Picture a methionine on an exposed helix of the target, long and flexible, with mostly oily or small neighbours along the same helix face. What should a small protein place against it, and what should it place against the charged edge nearby? The target is a Roadblock/LAMTOR2 domain-containing protein from Archaea, and the binder is a minibinder of 88 residues. All structures and binding effects here are computed, not measured.

Target sequence: MADIAAIESILHEIEKDEGVQDAVLVSRSGMHIAGTVPKGAHSETFVAMFAILLGAAETATSELKERLESVVINLENSRVVIINDGPKALFVLHTPRDADVRTLKGSIEKYAARIEEYL
Starting binder sequence: SDFEFAFEKFKSVTIEIDDGDLILELELDRTYTDEDGNRVFAFPFVDKSTGEILFYLYIYVKDDKITVYLYDADGELLKEREVPLKKQ

In silico complex, binder last:
Amino acid sequence: MADIAAIESILHEIEKDEGVQDAVLVSRSGMHIAGTVPKGAHSETFVAMFAILLGAAETATSELKERLESVVINLENSRVVIINDGPKALFVLHTPRDADVRTLKGSIEKYAARIEEYL
Amino acid sequence: SDFEFAFEKFKSVTIEIDDGDLILELELDRTYTDEDGNRVFAFPFVDKSTGEILFYLYIYVKDDKITVYLYDADGELLKEREVPLKKQ
């Protein structure tokens, strides 16, 4: 059984240390696992939308014979950055518009390893 | 519905492959209502470096059901997925 409290503690570290407004962990099927969804959002609706976009990106990338690194969704005043956590889950990171996605992708790997212990 | 409204809020979607060596961009291109009453949202996947459309994503929304179609550039269906969600 997943240890949600431990996972949420790690997501909170991401929010504090990496300049992420909200850090959320979702299953690869689009179900919420842990973390606070972005303000003003219906959690199930936005999680489903992100899963649809990620699934399309994965299919497209597979057709190109390549590996998907990230999906970046640009909103009017912010970004949502989707990065693999591992075989079971994905990070959904709500960030300022000016967030450095490459730096974030590099730093997230250590948190992914820790989260996988509790999934 | 909340899904129709939410999809209209997206400005763009960027997909990075191989550390940015290939970047695909999706921007909501058009919306319309089809003959069956589905609201349809069309997103071409555009290779940023060439301007070529490599894939088309179509999202159909009716009542509390979402159907997703992904096509290649030649119009061949690559994936179809039905997402049954509760009405908000």
């Amino acid at each position: 059984m997943a240890d949600i409290a431990a996972i949420e503690s790690i997501l909170h570290e991401i929010e504090k240390d990496e300049g992420v407004q909200d850090a959320v962990l979702v299953s690869r099927s689009g179900m919420h696992i842990a973390g606070t969804v972005p303000k003003g959002a219906h959690s199930e609706t936005f999680v489903a939308m992100f899963a649809i976009l990620l699934g399309a990106a994965e299919t497209a990338t597979s057709e190109l014979k390549e590996r998907l690194e990230s999906v970046v969704i640009n909103l009017e005043n912010s970004r949502v950055v989707i990065i693999n956590d591992g075989p079971k889950a994905l990070f959904v990171l709500h960030t300022p518009r000016d967030a450095d996605v490459r730096t974030l992708k590099g730093s997230i790997e250590k948190y992914a390893a820790r989260i996988e212990e509790y999934l | 519905s909340d899904f129709e409204f939410a999809f209209e809020k997206f400005k763009s979607v960027t997909i990075e492959i191989d550390d940015g060596d290939l970047i695909l961009e999706l921007e909501l291109d058009r919306t319309y209502t089809d003959e069956d009453g589905n609201r349809v949202f069309a997103f071409p996947f555009v290779d940023k470096s060439t301007g070529e459309i490599l894939f088309y994503l179509y999202i159909y929304v009716k009542d509390d059901k979402i159907t997703v179609y992904l096509y290649d550039a030649d119009g061949e269906l690559l994936k179809e997925r039905e997402v049954p969600l509760k009405k908000q």

That methionine is the target's M49. Around it on the target's helices lie F46, F50, I52, L53, A56 and A60. Beside them runs a target strand, E69 to N74, ending near the charged residues E66, R67 and K105. The starting binder sets F3, F7 and F10 near M49, runs its first strand along the target's strand, and lays F45, F55 and L57 over the small helix residues. Each candidate below changes the parent sequence, meaning the best design so far.

What happens if D2→P removes a charge from the binder's first helix, near the target's H42 and T45?

Result: predicted binding is essentially unchanged, so the parent sequence stays. D2 hydrogen-bonds to H42 and touches T45; P2 keeps only the T45 contact. Proline's side chain cannot form that hydrogen bond, but its loss appears to cost little here.

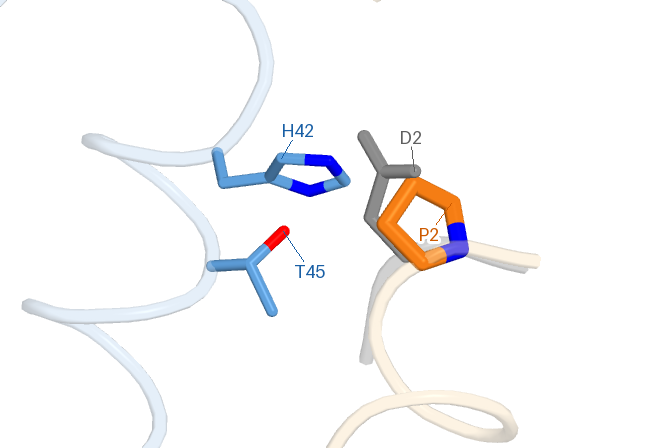
D2→P in close-up, with the old side chain in gray, the new one in orange and the target's H42 and T45 in blue. These views use one predicted model apiece and draw its polar contacts as dashes; the text goes by what most predictions agree on, which may be fewer bonds.

Next, K79→F, on the binder's last strand. Can an aromatic ring replace a lysine beside the target's T59?

Result: the candidate is expected to bind about as well as the parent sequence, which is kept. K79 lies against T59, and F79 covers both T59 and G55. The ring finds an extra neighbour, yet the contacts do not show why this brings no gain.

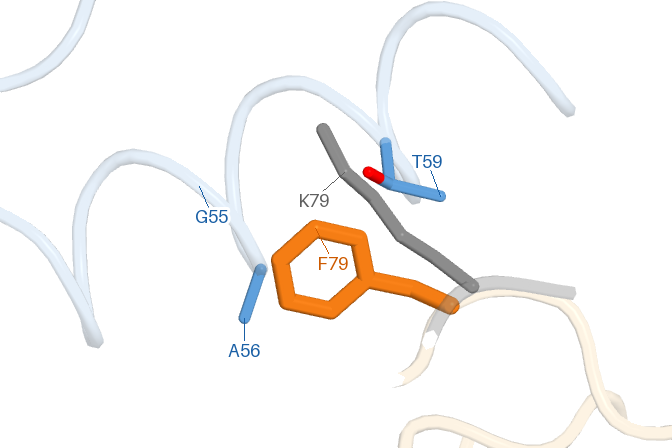
K79→F beside the target's G55, A56 and T59.

F3 sits on the binder's first helix, facing the target's T45, A48 and M49. Does F3→Y, which adds a hydroxyl to the ring, matter?

Result: the modelled interaction stays level, and the parent sequence is unchanged. Y3 still touches T45 and A48 but loses M49. Keeping the aromatic ring probably preserves most of what this position offers.

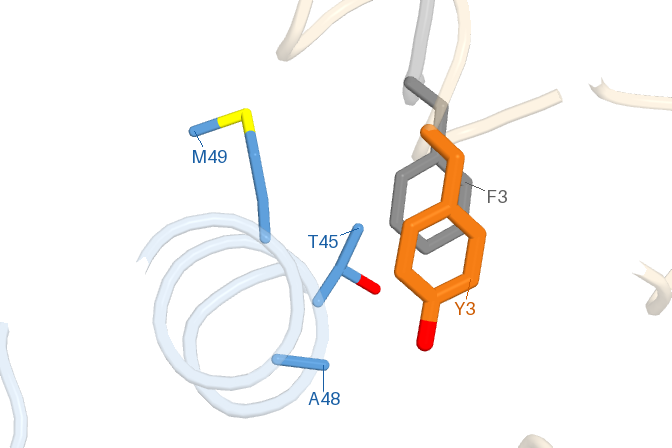
F3→Y near the target's T45, A48 and M49.

Now three substitutions together: K11→E + R81→Q + L85→V. Position 11 starts the binder's first strand, 81 is on its last strand, and 85 is in the tail. What does reversing the charge at 11 do in this company?

Result: predicted binding is stronger, and this candidate becomes the parent sequence. K11 touches the target's L75 and E76 and pairs through its backbone with N74. E11 keeps the pairing and the L75 contact, and adds a salt bridge with R97. Opposite charges offer a plausible reason, but the three changes are not separated. R81 only grazes S29 and Q81 has no steady contact; position 85 has none before or after.

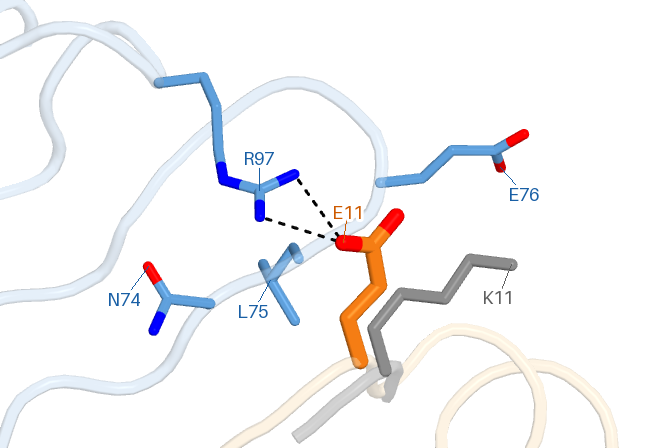
K11→E near the target's N74, L75, E76 and R97.

Could the small helix residues of the target accept a bulkier ring? The candidate is D2→G + L57→Y + Q88→G, touching the first helix, the fourth strand and the last residue.

Result: this is expected to be a much weaker binder, so the parent sequence stands. D2 loses its T45 contact, and G2 merely grazes H42. Y57 still rests on A56 and its side chain hydrogen-bonds to that residue's backbone. Position 88 makes no steady contact either way. Elsewhere, F5 leaves H42 and F7 trades M49 for I52. Tyrosine's bulk may fit poorly, but the blame cannot be assigned among the three.

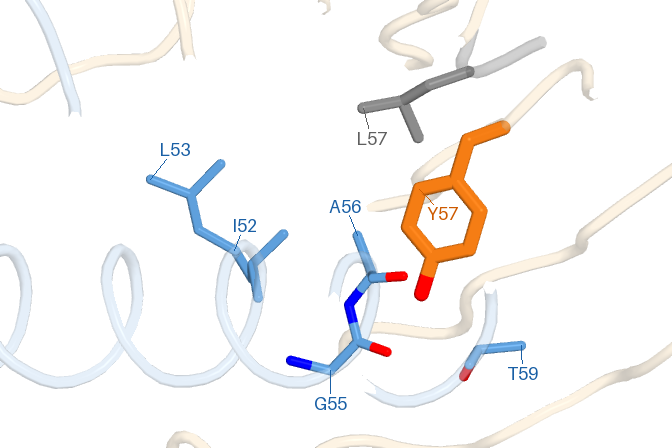
L57→Y near the target's I52, L53, G55, A56 and T59.

What about a residue away from the interface? L26→I reshapes a side chain on the binder's second strand without changing its oily character.

Result: the modelled interaction holds steady, and the parent sequence remains. Neither L26 nor I26 has a steady target contact. F10 gains a touch on F50, but with position 26 so remote, a small effect is unsurprising.

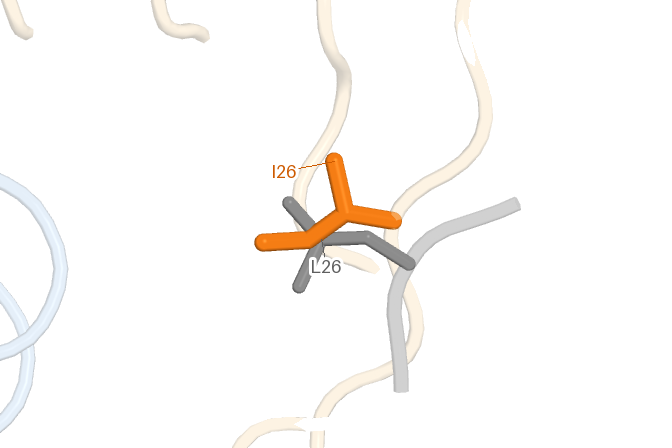
L26→I, with no target residue close enough to be drawn.

Consider A6→G + F45→H + L78→I, spread over the binder's first helix, third strand and last strand. How much do these positions matter as a group?

Result: predicted binding is much weaker, and the parent sequence is retained. In the parent, A6 brushes T45 and M49, F45 lies over A56 and A60, and L78 touches E63. The candidate's placement is too uncertain to say what replaces them. Swapping F45 for a more polar histidine may hurt, but that remains a guess within a group of three.

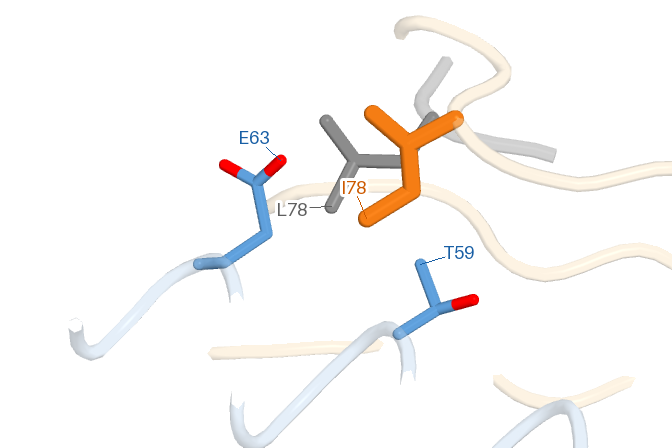
L78→I near the target's T59 and E63.

Does F3→Y behave differently now that the parent sequence carries E11, Q81 and V85?

Result: again there is no real change expected in binding, and the parent sequence stays. F3 touches T45 and A48 in this parent; Y3 holds only T45, while F10 gains F50. As before, the retained ring is a reasonable explanation for the small effect.

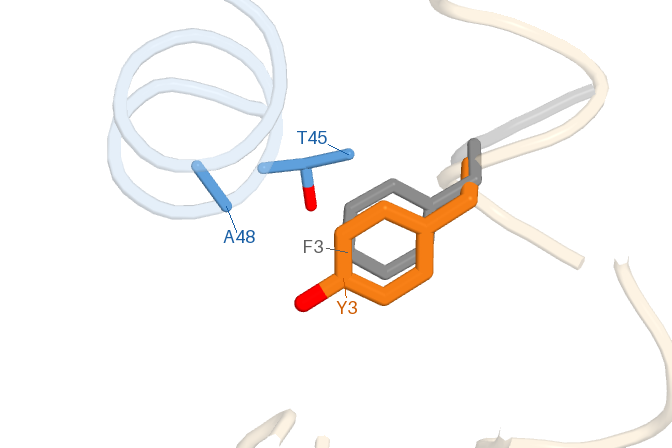
F3→Y on the newer parent, near the target's T45 and A48.

Four substitutions come next: D2→S + S12→K + F55→L + L57→I. They touch the first helix, the first strand and, twice, the fourth strand. Will the interface absorb them?

Result: the candidate is expected to be a weaker binder, and the parent sequence is kept. S12 pairs with N74 through its backbone and also hydrogen-bonds to it; K12 has no steady contact. L55 gives up E63 and L64 but keeps A60 and adds T59. I57 still meets A56, while S2 loses T45. The binder also shifts on the target, and E11 loses its backbone pairing with N74. Losing hydrogen bonds to N74 could contribute, though no single change can be held responsible.

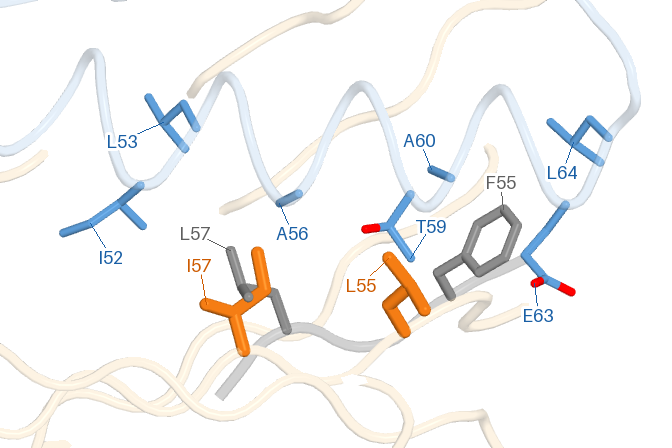
F55→L and L57→I near the target's I52, L53, A56, T59, A60, E63 and L64.

E16 is on the binder's first strand, close to the target's E69, S70 and K105. What does E16→R do by reversing its charge?

Result: the modelled interaction gets weaker, so the parent sequence holds. The backbone pairing with E69 and S70 survives, and R16 touches E69. Gone are the salt bridge with K105 and the hydrogen bond to S70. Placing a positive charge where K105 is already positive probably works against binding.

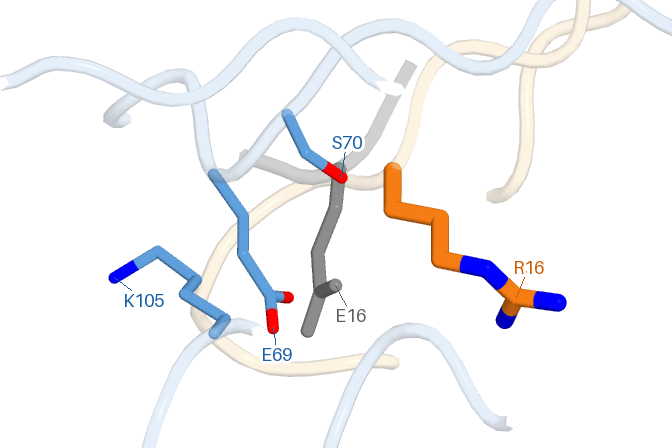
E16→R near the target's E69, S70 and K105.

Can larger or more flexible side chains serve the oily patch? The candidate is F10→W + I15→M + F45→M, with changes in the loop after helix 1 and on strands 1 and 3.

Result: predicted binding barely moves, and the parent sequence stays in place. W10 keeps M49 and L53, gains I52, and loses I73 and L75. M15 keeps V71 but exchanges A57 for L53. M45 only grazes A56, where F45 had covered A56 and A60. The binder shifts as well. All three replacements remain largely nonpolar, which may be why the whole tolerates them.

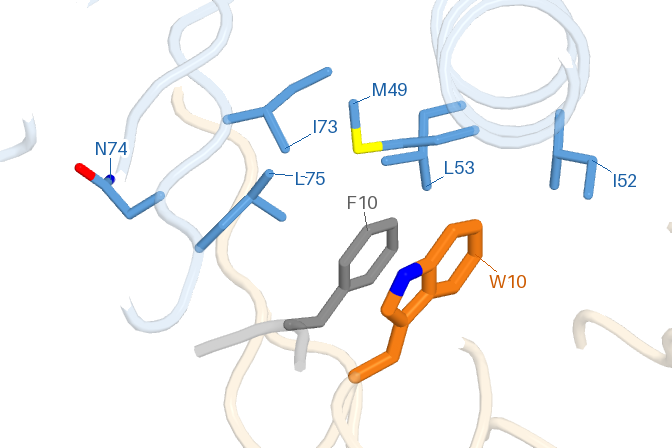
F10→W near the target's M49, I52, L53, I73, N74 and L75.

D2→P returns, now with I23→L + P44→N + Q88→N. What might a proline at the helix start do alongside three changes that lie away from the target?

Result: this is expected to be a stronger binder, and it becomes the new parent sequence. D2 touches T45; P2 touches H42 instead. Positions 23, 44 and 88 have no steady target contact before or after. F10 gains F50, while K9 loses its salt bridge with E76. These contacts do not clearly explain the gain, and D2→P alone made no difference earlier, so credit stays with the group.

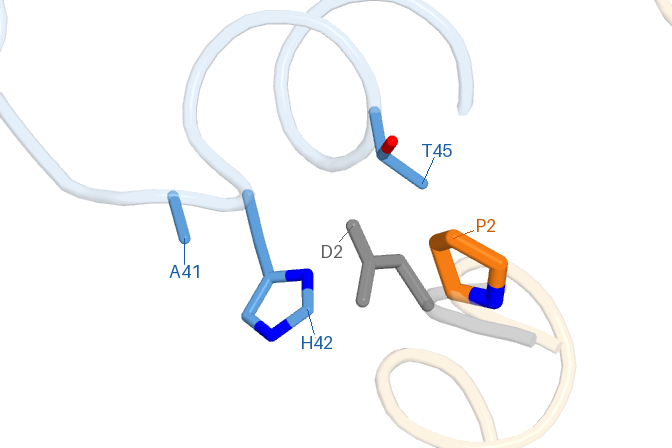
D2→P near the target's A41, H42 and T45.

Now try E16→D + F55→L + K79→R + K87→Y: a shorter acid, a smaller oily group, a different positive charge and a ring in the tail. How do they do together?

Result: predicted binding is much weaker, and the parent sequence remains. D16 keeps its backbone pairing and the salt bridge with K105, but loses its packing on E69 and its hydrogen bond to S70. L55 retains A60 and drops E63 and L64. R79 gains G55 and a hydrogen bond to T59, and Y87 only grazes E44. Smaller side chains at 16 and 55 may both leave contacts unfilled, but the four are not separated.

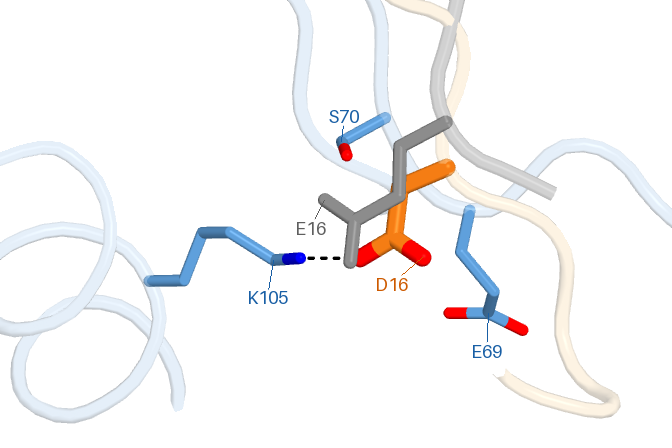
E16→D near the target's E69, S70 and K105.

Would K79→F fare as it did before, on this newer parent sequence?

Result: the modelled interaction is weaker this time, so the parent sequence is kept. F79 again adds G55 to the T59 contact. Meanwhile A6 loses F46, F10 loses F50 and E11 loses E76. The local contacts do not explain the drop; the distant losses may play a part.

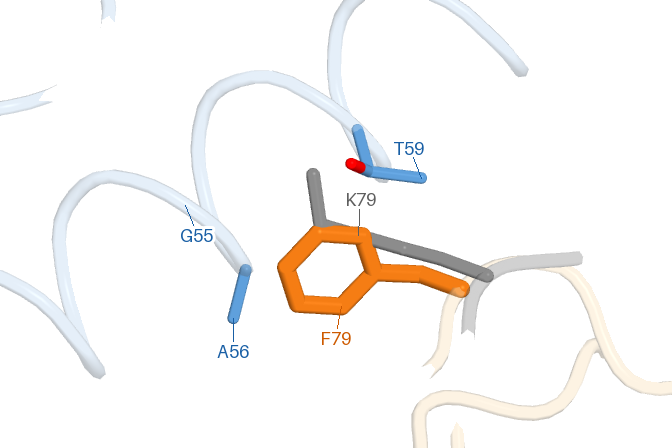
K79→F on the newer parent, near the target's G55, A56 and T59.

K9 closes the binder's first helix, near the target's L75 and E76. Does reversing its charge with K9→D matter?

Result: no meaningful change in binding is predicted, and the parent sequence stays. K9 only grazes N74, L75 and E76; D9 only grazes L75. Such a loosely held side chain probably contributes little.

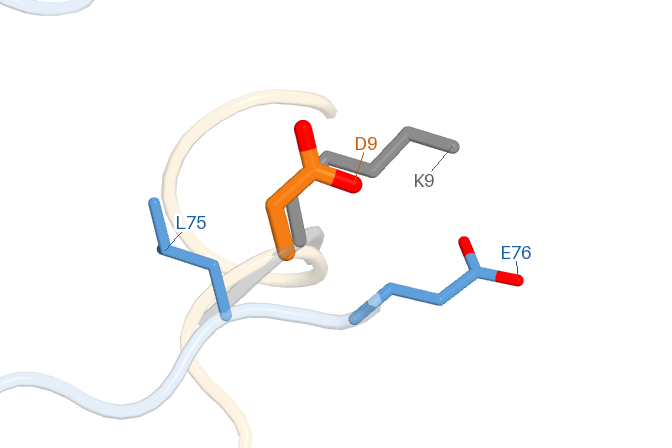
K9→D near the target's L75 and E76.

At the end of the binder's first strand, D18 faces the target's E66. What follows from D18→N, which is similar in size but uncharged?

Result: the candidate is expected to be a stronger binder, and it becomes the parent sequence. D18 places a negative charge beside E66. N18 keeps the packing there and the backbone pairing with R67, and adds a hydrogen bond to E66. Relief of the repulsion between like charges is the likely reason.

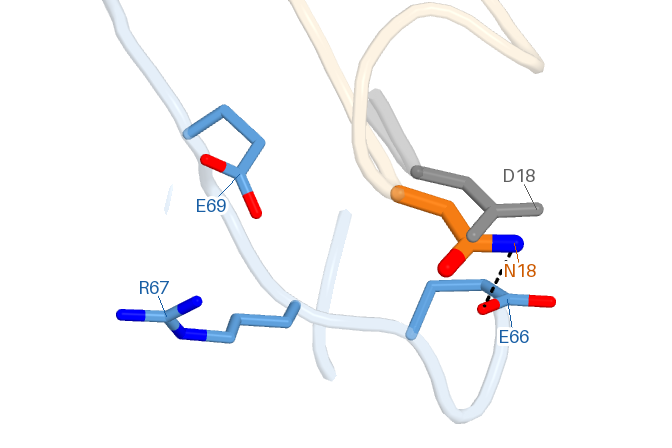
D18→N near the target's E66, R67 and E69.

F55 covers the target's A60, E63 and L64 from the binder's fourth strand. Can F55→I, still oily but smaller, do the job?

Result: predicted binding becomes much weaker, and the parent sequence is retained. I55 holds A60 but loses E63 and L64. L54 picks up L64, apparently without making up the difference. The smaller side chain probably covers too little of this surface.

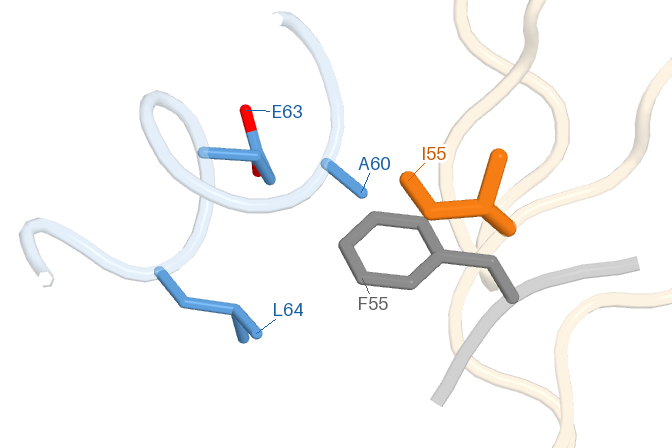
F55→I near the target's A60, E63 and L64.

Finally, return to position 16. What if E16→I removes the charge altogether, leaving an oily side chain between the target's E69 and V72?

Result: the modelled interaction gets stronger, and this candidate is carried forward. The backbone pairing with E69 and S70 remains. I16 gives up the salt bridge with K105 and the hydrogen bond to S70, but touches V72 as well as E69. An oily side chain beside V72 is a plausible source of the gain, and unlike arginine it brings no positive charge near K105.

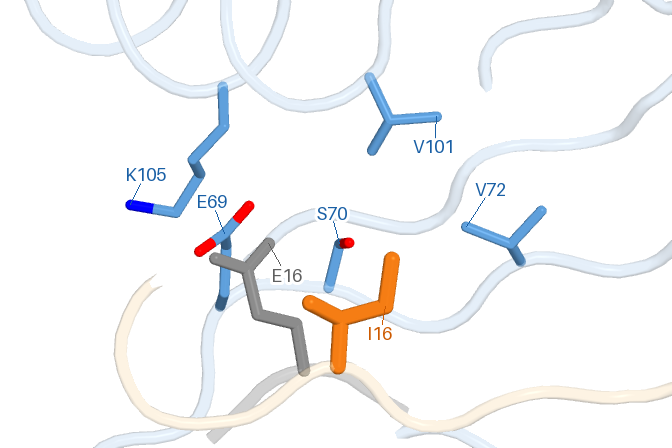
E16→I near the target's E69, S70, V72, V101 and K105.

This last candidate is the best overall, and is predicted to be a far stronger binder than the starting design.

Final binder sequence: SPFEFAFEKFESVTIIINDGDLLLELELDRTYTDEDGNRVFAFNFVDKSTGEILFYLYIYVKDDKITVYLYDADGELLKEQEVPVKKN

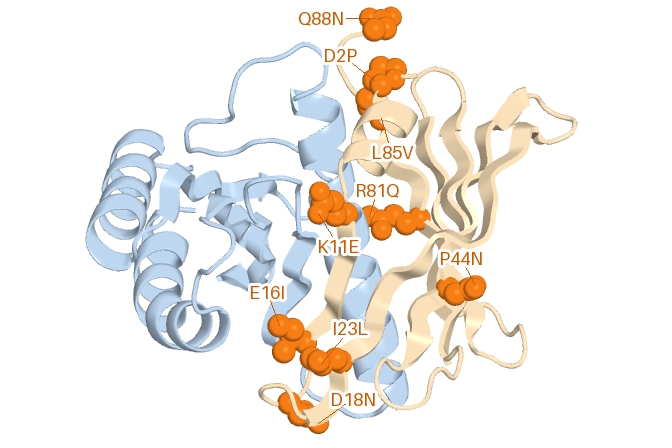
The whole final complex, with the target in pale blue, the binder in pale orange and the side chains that differ from the start as orange spheres.

So what does this target want from a binder? The predictions favor a broad aromatic side chain at position 55, over A60, E63 and L64: isoleucine alone is much weaker there, and leucine appears only in groups that lose. Over A56, they are consistent with keeping leucine at 57 and an oily residue at 45, though only combinations test those positions. Near M49, aromatic residues at 3 and 10 serve well, and tyrosine at 3 is tolerated.

Along the target's strand, the predictions favor a first binder strand that keeps its backbone pairing, with serine at 12 a sensible choice beside N74. At 16 they favor isoleucine over glutamate, and disfavor arginine. At 18 they favor neutral asparagine over aspartate, which sits too near E66. Glutamate at 11 can pair with R97, and proline at 2 is acceptable, but the gains seen with them belong to groups. Position 9 seems free to vary, while phenylalanine at 79 offers no gain and sometimes a loss. Above all, the predictions advise against like charges facing each other and against shrinking the side chain at 55.